User: My target is the probable septum site-determining protein MinC from Pseudomonadota: MSTGAPTSQKTALEFKSTSLTVPVLLLASNDISLIDQQLKEKVVQAPEFFKNSPLLIDLQKLNAQNLPIDFTEIVAIVRQHGFMPIGLRGGNEQQNGDALAMNLPQHSLHGSNVPLVNKAPAKTLPTPAPEEQKQTSQSIENKLVTQPIRSGQRVYAKGDLIVTATVSAGAEIMAEGNIHIYGSLRGRALAGVLGNVNSRIFCSDLQAELISIAGIYQLSDDLSKYPAHKPVQISLDNQTLIIKDI

My starting design is a nanobody: EVQLVESGGGVVQPGGSLRLSCAASGFTLSKNFMYWYRQAAGIERELIASIFPLDITAYVDSVKGRFTISRDNSENTMYLQMNSLRAEDTGLYYCAKLTPIPGPPGPGVGPYFYWGQGTLVTVSS

Predicted starting complex, target first:
Amino acid sequence: MSTGAPTSQKTALEFKSTSLTVPVLLLASNDISLIDQQLKEKVVQAPEFFKNSPLLIDLQKLNAQNLPIDFTEIVAIVRQHGFMPIGLRGGNEQQNGDALAMNLPQHSLHGSNVPLVNKAPAKTLPTPAPEEQKQTSQSIENKLVTQPIRSGQRVYAKGDLIVTATVSAGAEIMAEGNIHIYGSLRGRALAGVLGNVNSRIFCSDLQAELISIAGIYQLSDDLSKYPAHKPVQISLDNQTLIIKDI
Amino acid sequence: EVQLVESGGGVVQPGGSLRLSCAASGFTLSKNFMYWYRQAAGIERELIASIFPLDITAYVDSVKGRFTISRDNSENTMYLQMNSLRAEDTGLYYCAKLTPIPGPPGPGVGPYFYWGQGTLVTVSS
Repeated sequence: MSTGAPTSQKTALEFKSTSLTVPVLLLASNDISLIDQQLKEKVVQAPEFFKNSPLLIDLQKLNAQNLPIDFTEIVAIVRQHGFMPIGLRGGNEQQNGDALAMNLPQHSLHGSNVPLVNKAPAKTLPTPAPEEQKQTSQSIENKLVTQPIRSGQRVYAKGDLIVTATVSAGAEIMAEGNIHIYGSLRGRALAGVLGNVNSRIFCSDLQAELISIAGIYQLSDDLSKYPAHKPVQISLDNQTLIIKDI
Repeated sequence: EVQLVESGGGVVQPGGSLRLSCAASGFTLSKNFMYWYRQAAGIERELIASIFPLDITAYVDSVKGRFTISRDNSENTMYLQMNSLRAEDTGLYYCAKLTPIPGPPGPGVGPYFYWGQGTLVTVSS
């Protein structure tokens, strides 16, 4: 049997990378009956979108709250509704073992610089449902702006926004959370832009064109009676903007 | 009563354009916080664009430069002009109105939004 030189090898395979967008089932409750009912309702509303869909099951939120759930039961329910589970994310040791026994891979999105703290997807939840846990309570993308924000400029924060400079007339600042302006606010400030009624605006000098919390707003004519150069806090009480001294 | 009716969805090839409409009744659209959301199969609804009083607009990065939100106050109608459509733009498109108080009771109806029934956009060759 002759030994060939190493240079005459035939390539039989190669690995390639691809990207596939897959739906994620993020569980917020360990109530199996409620999960089953809500899956049924979702499937009925759009059956052609969910039929035979691949599905990544995410237990991060439950495990961060120490809420027990049987992964094998969830897989069974998901399959009964016509989904194709493709793996588990955010499972505990027992759940990861159960997934392995079912030939379902474990998925992780943790990077080398990501804290061990659960870094849930920072998606805006458009339907803060009857479940009180579906609020946009995450403020992981807080933003600090130390330079003046000038006319025609826009700043948007998915969390809280802190500005340590002037917000000029014609500038627009928006946050899904709170806004703090340690400086003059002459432009437009919109806190809680996705409906967080508990958002506040703190401002060292209120001379704004518009202030808003959760879709309730006041314009400059309504604001002119408040003293300039005096720190204020702005909150929402029963659809009314309240401006108080700090 | 607040009603939102989306229209203008359809089938289009990649690179094509569509214009969606949201006809509103029961409130003045230009005085309210209005949004376009979309939902691909098996994915949570995602915000894509918003328009607020004084024509303050915001877009998510994935649609900036391709989509334009606008309104016609005389017809109480909001629009979404979608250009350079991609396969990943396929989904149900909803218009939404923010409310600071809870909406009607029921599953799938959030306390902070009124929703339309959606219009389907399919981007395929």

How does it sit?

Advisor: The structures and binding outcomes here are all computed, not measured. Numbering runs sequentially along each chain, without an antibody scheme.

The binder covers a largely nonpolar patch of strands and loops. In CDR1, Phe33 meets target Leu190 and Gly215, while Tyr35 hydrogen-bonds to the target backbone. CDR2 lies across the strands, and CDR3 reaches target Gly195, Ala214, Ile216 and Gln239. Each trial edits the best binder so far, the template, and is compared with it.

User: Ile56 in CDR2 touches target Glu172, Met174, Arg188 and Leu190; Gly110 in CDR3 has no stable contact. With isoleucine 56 to tryptophan and glycine 110 to methionine, does the binder hold on as well as before?

Advisor: No, it is predicted to hold on far less well, and no reliable pose emerges. Tryptophan may be too bulky here, though either edit could be responsible.

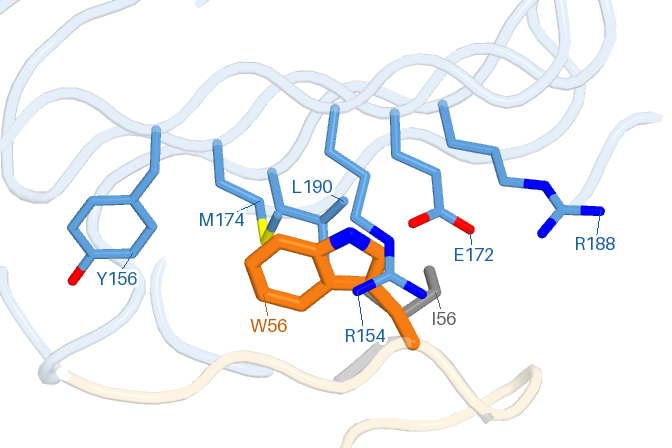
Isoleucine 56 to tryptophan near target Glu172, Met174, Arg188 and Leu190, with the old side chain gray, the new orange and the target blue. Throughout, dashed lines are the polar contacts of just the one model drawn; the description keeps to bonds found in a majority of the models.

User: Leu54 in CDR2 rests on target Leu210, and Pro100 in CDR3 on target Ile216. What's the outcome of leucine 54 to glutamate with proline 100 to leucine?

Advisor: A large predicted reduction, with no dependable placement. A charge beside target Leu210 may be costly, but the edits aren't separated.

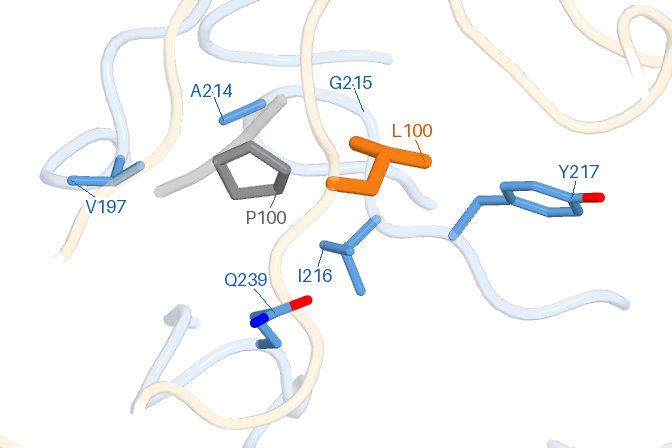
Proline 100 to leucine near target Ile216 and Gln239.

User: Ala58 in CDR2 has no lasting contact. Does alanine 58 to leucine favour binding or disfavour it?

Advisor: The prediction favours it, and this becomes the template. In a different pose, Leu58 meets target Tyr156. The longer side chain probably reaches an aromatic surface that alanine cannot.

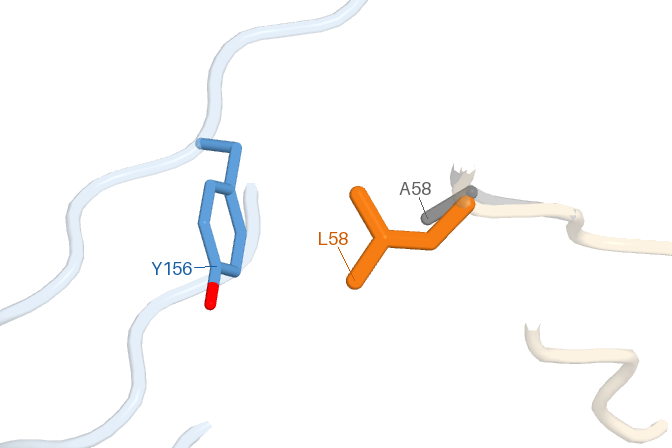
Alanine 58 to leucine beside target Tyr156.

User: Tyr35 bonds to target Val193's backbone and touches Leu194; the binder's Tyr112 in CDR3 has no steady partner. Explain what tyrosine 35 to isoleucine with tyrosine 112 to arginine does.

Advisor: It greatly impairs predicted binding, leaving the pose uncertain. Isoleucine cannot supply tyrosine's side-chain hydrogen bond, a plausible cause, although the arginine may contribute.

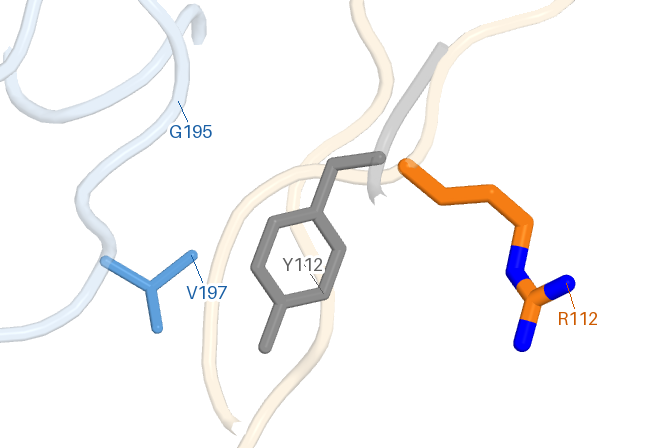
Tyrosine 112 to arginine near target Gly195 and Val197.

User: Leu98 in CDR3 touches target Gly195 and Ala214, and Pro100 touches target Ile216 and Gln239. With leucine 98 to valine and proline 100 to glutamine, does the binder become less sticky?

Advisor: Yes, it is expected to be far less sticky. The pose changes, with Val98 only grazing target Gly195, Ala214 and Gly215. Gln100 hydrogen-bonds to target Ala214's backbone, apparently too little to offset the thinner packing.

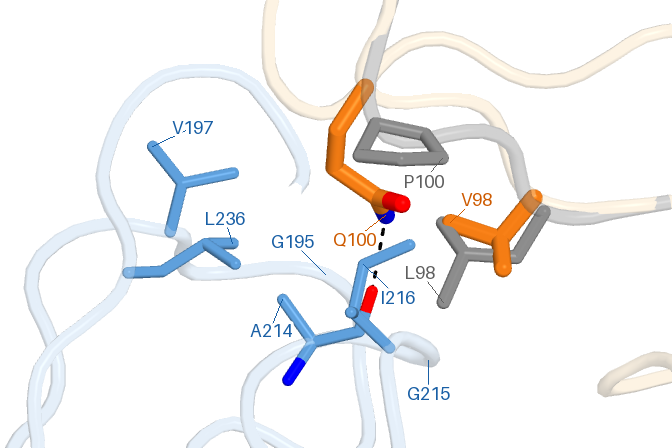
Leucine 98 to valine and proline 100 to glutamine near target Gly195, Ala214 and Ile216.

User: Leu98 retains its contacts in the template, and Gly110 still has none. Tag leucine 98 to phenylalanine with glycine 110 to arginine: better, worse or tie.

Advisor: Better, as modelled, and both enter the template. In a new pose, Phe98 spreads over target Gly195, Val197, Ala214, Gly215 and Ile216, while Arg110 just brushes target Leu194. A flat ring may suit the backbone exposed at these glycines, but neither edit is isolated.

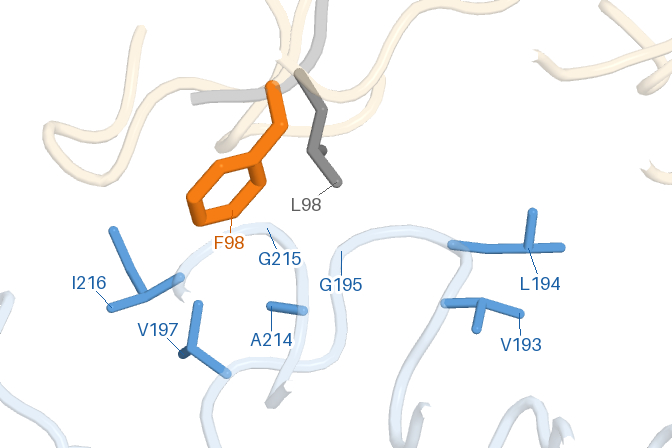
Leucine 98 to phenylalanine among target Gly195, Val197, Ala214, Gly215 and Ile216.

User: Pro100 lies against target Ile216 and Gln239, and Phe113 in CDR3 against target Leu194. With proline 100 to leucine and phenylalanine 113 to tyrosine, does the binder hold on as well?

Advisor: Yes, and even better, by prediction, so both carry forward. The pose changes again. Leu100 touches target Ile216 and makes a backbone hydrogen bond to Gln239, while the binder's Tyr113 bonds to target Leu194's backbone. Replacing proline frees a backbone NH and tyrosine adds a hydroxyl, so either could help.

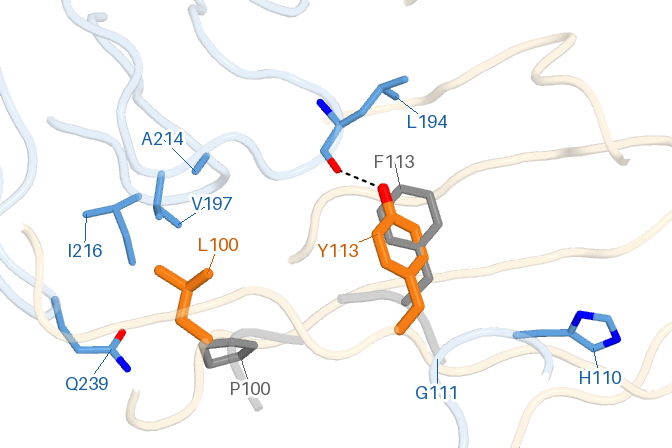
Proline 100 to leucine and phenylalanine 113 to tyrosine near target Leu194, Ile216 and Gln239.

User: Ile56 now touches target Glu172, Arg188, Leu190 and Leu210, and Tyr113 has that bond. What's the outcome of isoleucine 56 to phenylalanine with tyrosine 113 to threonine?

Advisor: A large reduction in computed binding. The pose shifts, Phe56 misses target Leu190, and Thr113 finds no stable partner. The binder's Leu47 and Phe98 also lose target Leu194. Threonine may be too short, and the ring may fit poorly at 56.

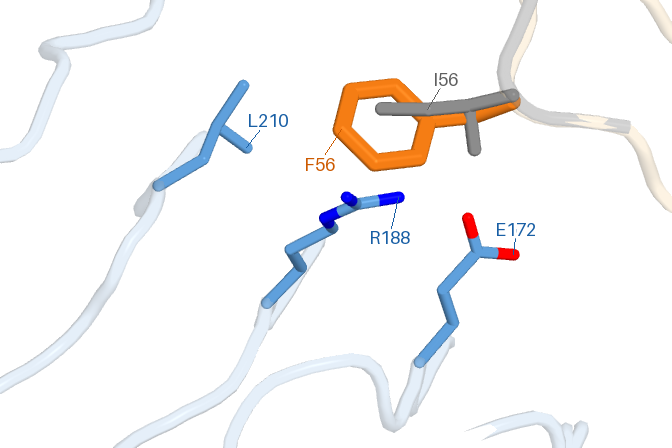
Isoleucine 56 to phenylalanine near target Glu172, Arg188 and Leu210.

User: Thr57 in CDR2 hydrogen-bonds to target Arg154, and Tyr113 to target Leu194. Does threonine 57 to glutamate with tyrosine 113 to valine favour binding?

Advisor: The prediction strongly disfavours it. In a shifted pose, Glu57 only skims target Arg154 and Met174, forming no salt bridge, and Val113 grazes target Thr124 and Pro126. CDR2 gains packing elsewhere, but Phe98 leaves target Leu194. The lost hydrogen bonds probably matter.

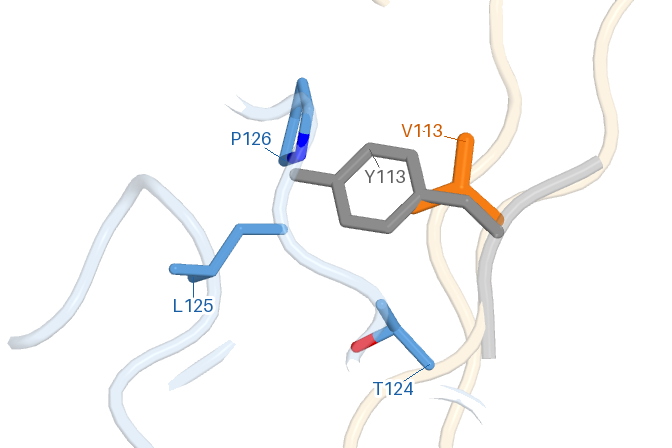
Tyrosine 113 to valine near target Thr124, Leu125 and Pro126.

User: In CDR3, Pro105 has no steady contact, while Val109 touches target Val197 and Asn238. Explain what proline 105 to alanine with valine 109 to alanine does.

Advisor: It impairs predicted binding. Ala105 stays free and Ala109 hardly reaches target Val197. As the pose shifts, Phe98 and Leu100 gain contacts, but Pro107 loses target Val197 and its backbone bond with target Asn238. The original pair may brace this loop.

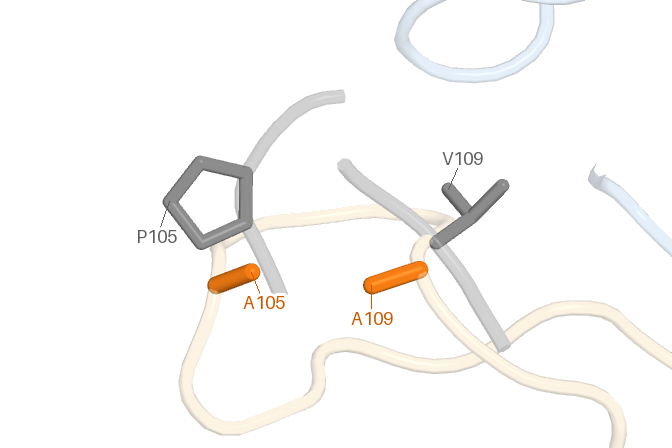
Proline 105 to alanine and valine 109 to alanine, with no target residue near enough to draw.

User: Thr57 bonds to target Arg154; Leu100 touches target Ile216 and bonds to Gln239. With threonine 57 to asparagine and leucine 100 to valine, is the binder less sticky?

Advisor: Yes, far less sticky in the model. Asn57 makes a backbone bond to target Arg154, and Val100 keeps leucine's partners, so local contacts don't explain it. The shifted pose might: despite gains elsewhere, Tyr35 and Phe98 lose target Leu194, and Leu58 loses target Met174.

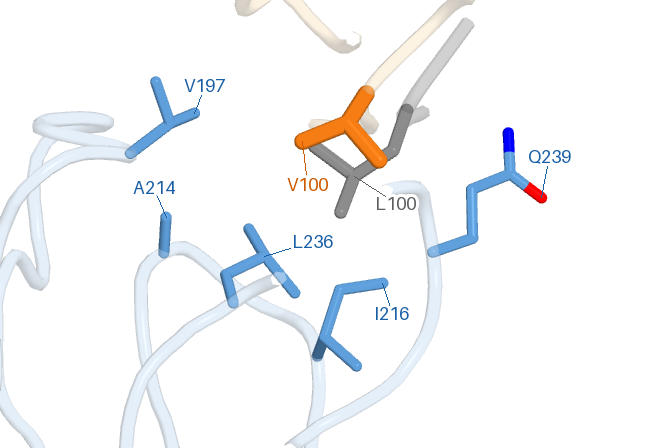
Leucine 100 to valine near target Ile216 and Gln239.

User: Phe52 in CDR2 covers target Leu190 and Val193, and Tyr113 bonds to target Leu194. Tag phenylalanine 52 to threonine with tyrosine 113 to phenylalanine: better, worse or tie.

Advisor: Worse, by a wide predicted margin, with no trustworthy pose. Removing a ring from a nonpolar patch and removing a bonding hydroxyl could each hurt.

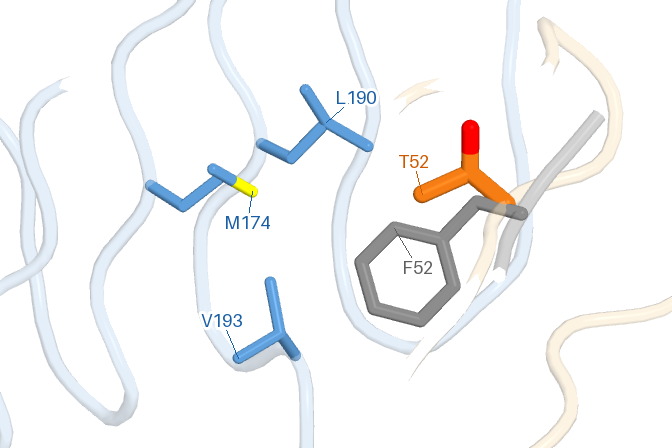
Phenylalanine 52 to threonine near target Met174, Leu190 and Val193.

User: In CDR3, Tyr112 grazes target Asn113, and Tyr114 has no stable contact. With tyrosine 112 to serine and tyrosine 114 to leucine, does the binder hold on as well?

Advisor: No, its predicted hold is far weaker, and its placement is unclear. Such sparse contacts don't explain this; perhaps the rings support CDR3's shape.

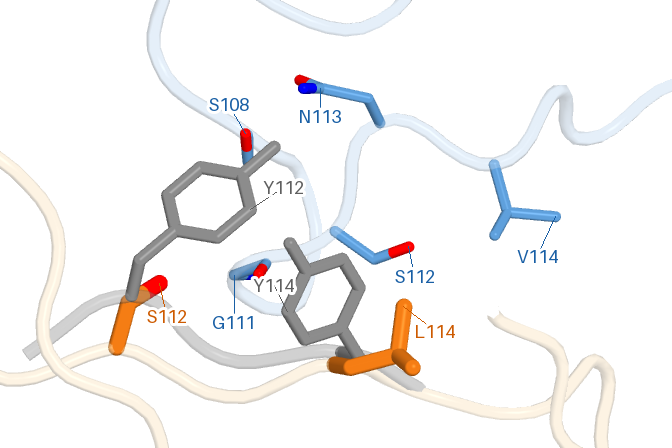
Tyrosine 112 to serine and tyrosine 114 to leucine near target Ser112, Asn113 and Val114.

User: Phe52 sits on target Leu190 and Val193, and Phe98 on target Leu194, Gly195 and Ala214. What's the outcome of phenylalanine 52 to tyrosine with phenylalanine 98 to histidine?

Advisor: A large predicted reduction, without a reliable pose. Both edits keep a ring but add polarity, which these nonpolar surfaces may tolerate poorly.

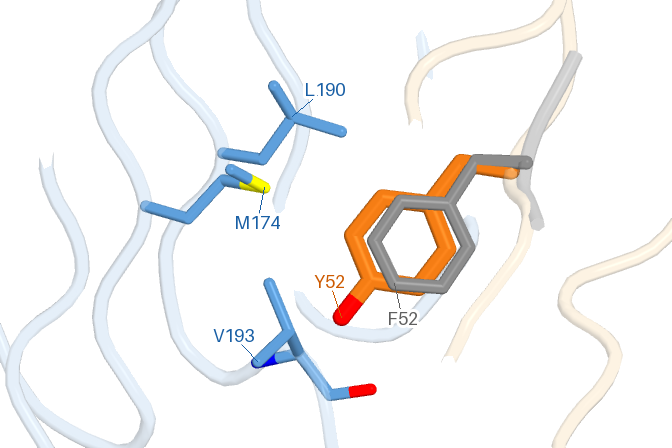
Phenylalanine 52 to tyrosine near target Met174, Leu190 and Val193.

User: Leu58 touches target Tyr156 and Met174. Does leucine 58 to alanine favour binding or disfavour it?

Advisor: The prediction strongly disfavours it, and no convincing pose remains. This lone reversal supports the inference that leucine's reach matters.

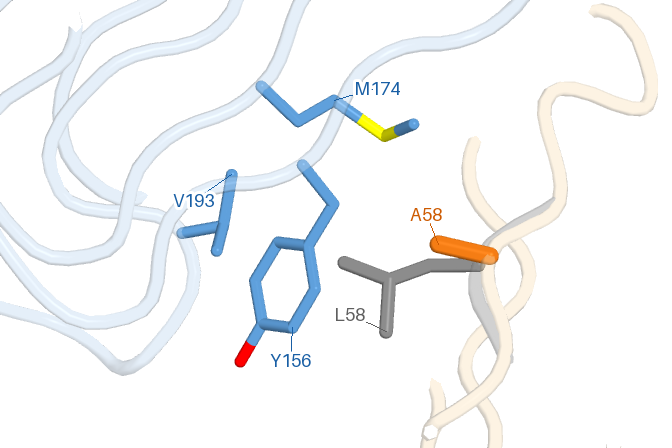
Leucine 58 to alanine near target Tyr156, Met174 and Val193.

User: Which design ranks best, and what does this target want?

Advisor: The template from the seventh trial, predicted to bind far better than the start: EVQLVESGGGVVQPGGSLRLSCAASGFTLSKNFMYWYRQAAGIERELIASIFPLDITLYVDSVKGRFTISRDNSENTMYLQMNSLRAEDTGLYYCAKFTLIPGPPGPGVRPYYYWGQGTLVTVSS

It carries Leu58, Phe98, Leu100, Arg110 and Tyr113.

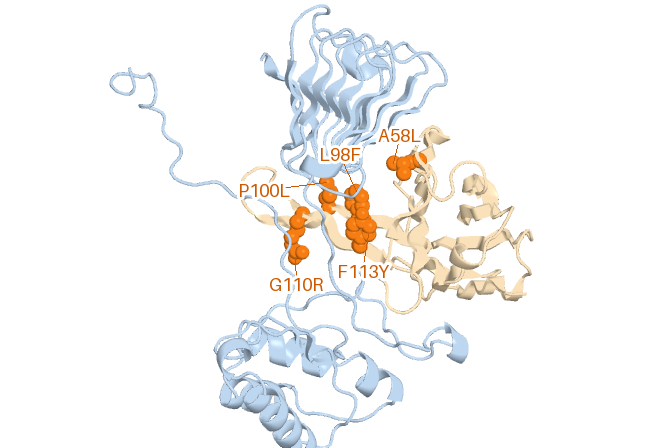
The final complex, with the target pale blue, the binder pale orange and side chains that differ from the start as orange spheres.

The predictions favour nonpolar cover for the target's strands: binder Phe33, Phe52 and Ile56 around target Leu190, and Leu58, the only position edited alone, against target Tyr156 and Met174. In CDR3, they favour a nonpolar ring at 98, leucine at 100, and Pro107 and Val109 against target Val197. Hydrogen bonds complete the interface, from binder Tyr35 and Tyr113 to the backbone of target Val193 and Leu194, and from binder Thr57 to target Arg154.

They argue against shrinking Leu58. Less certainly, because those edits come in pairs, they disfavour added polarity at binder positions 52, 54 and 98, bulky rings at 56, smaller side chains at 98, 100 and 109, and replacing Thr57 or the tyrosines at 35 and 112 to 114.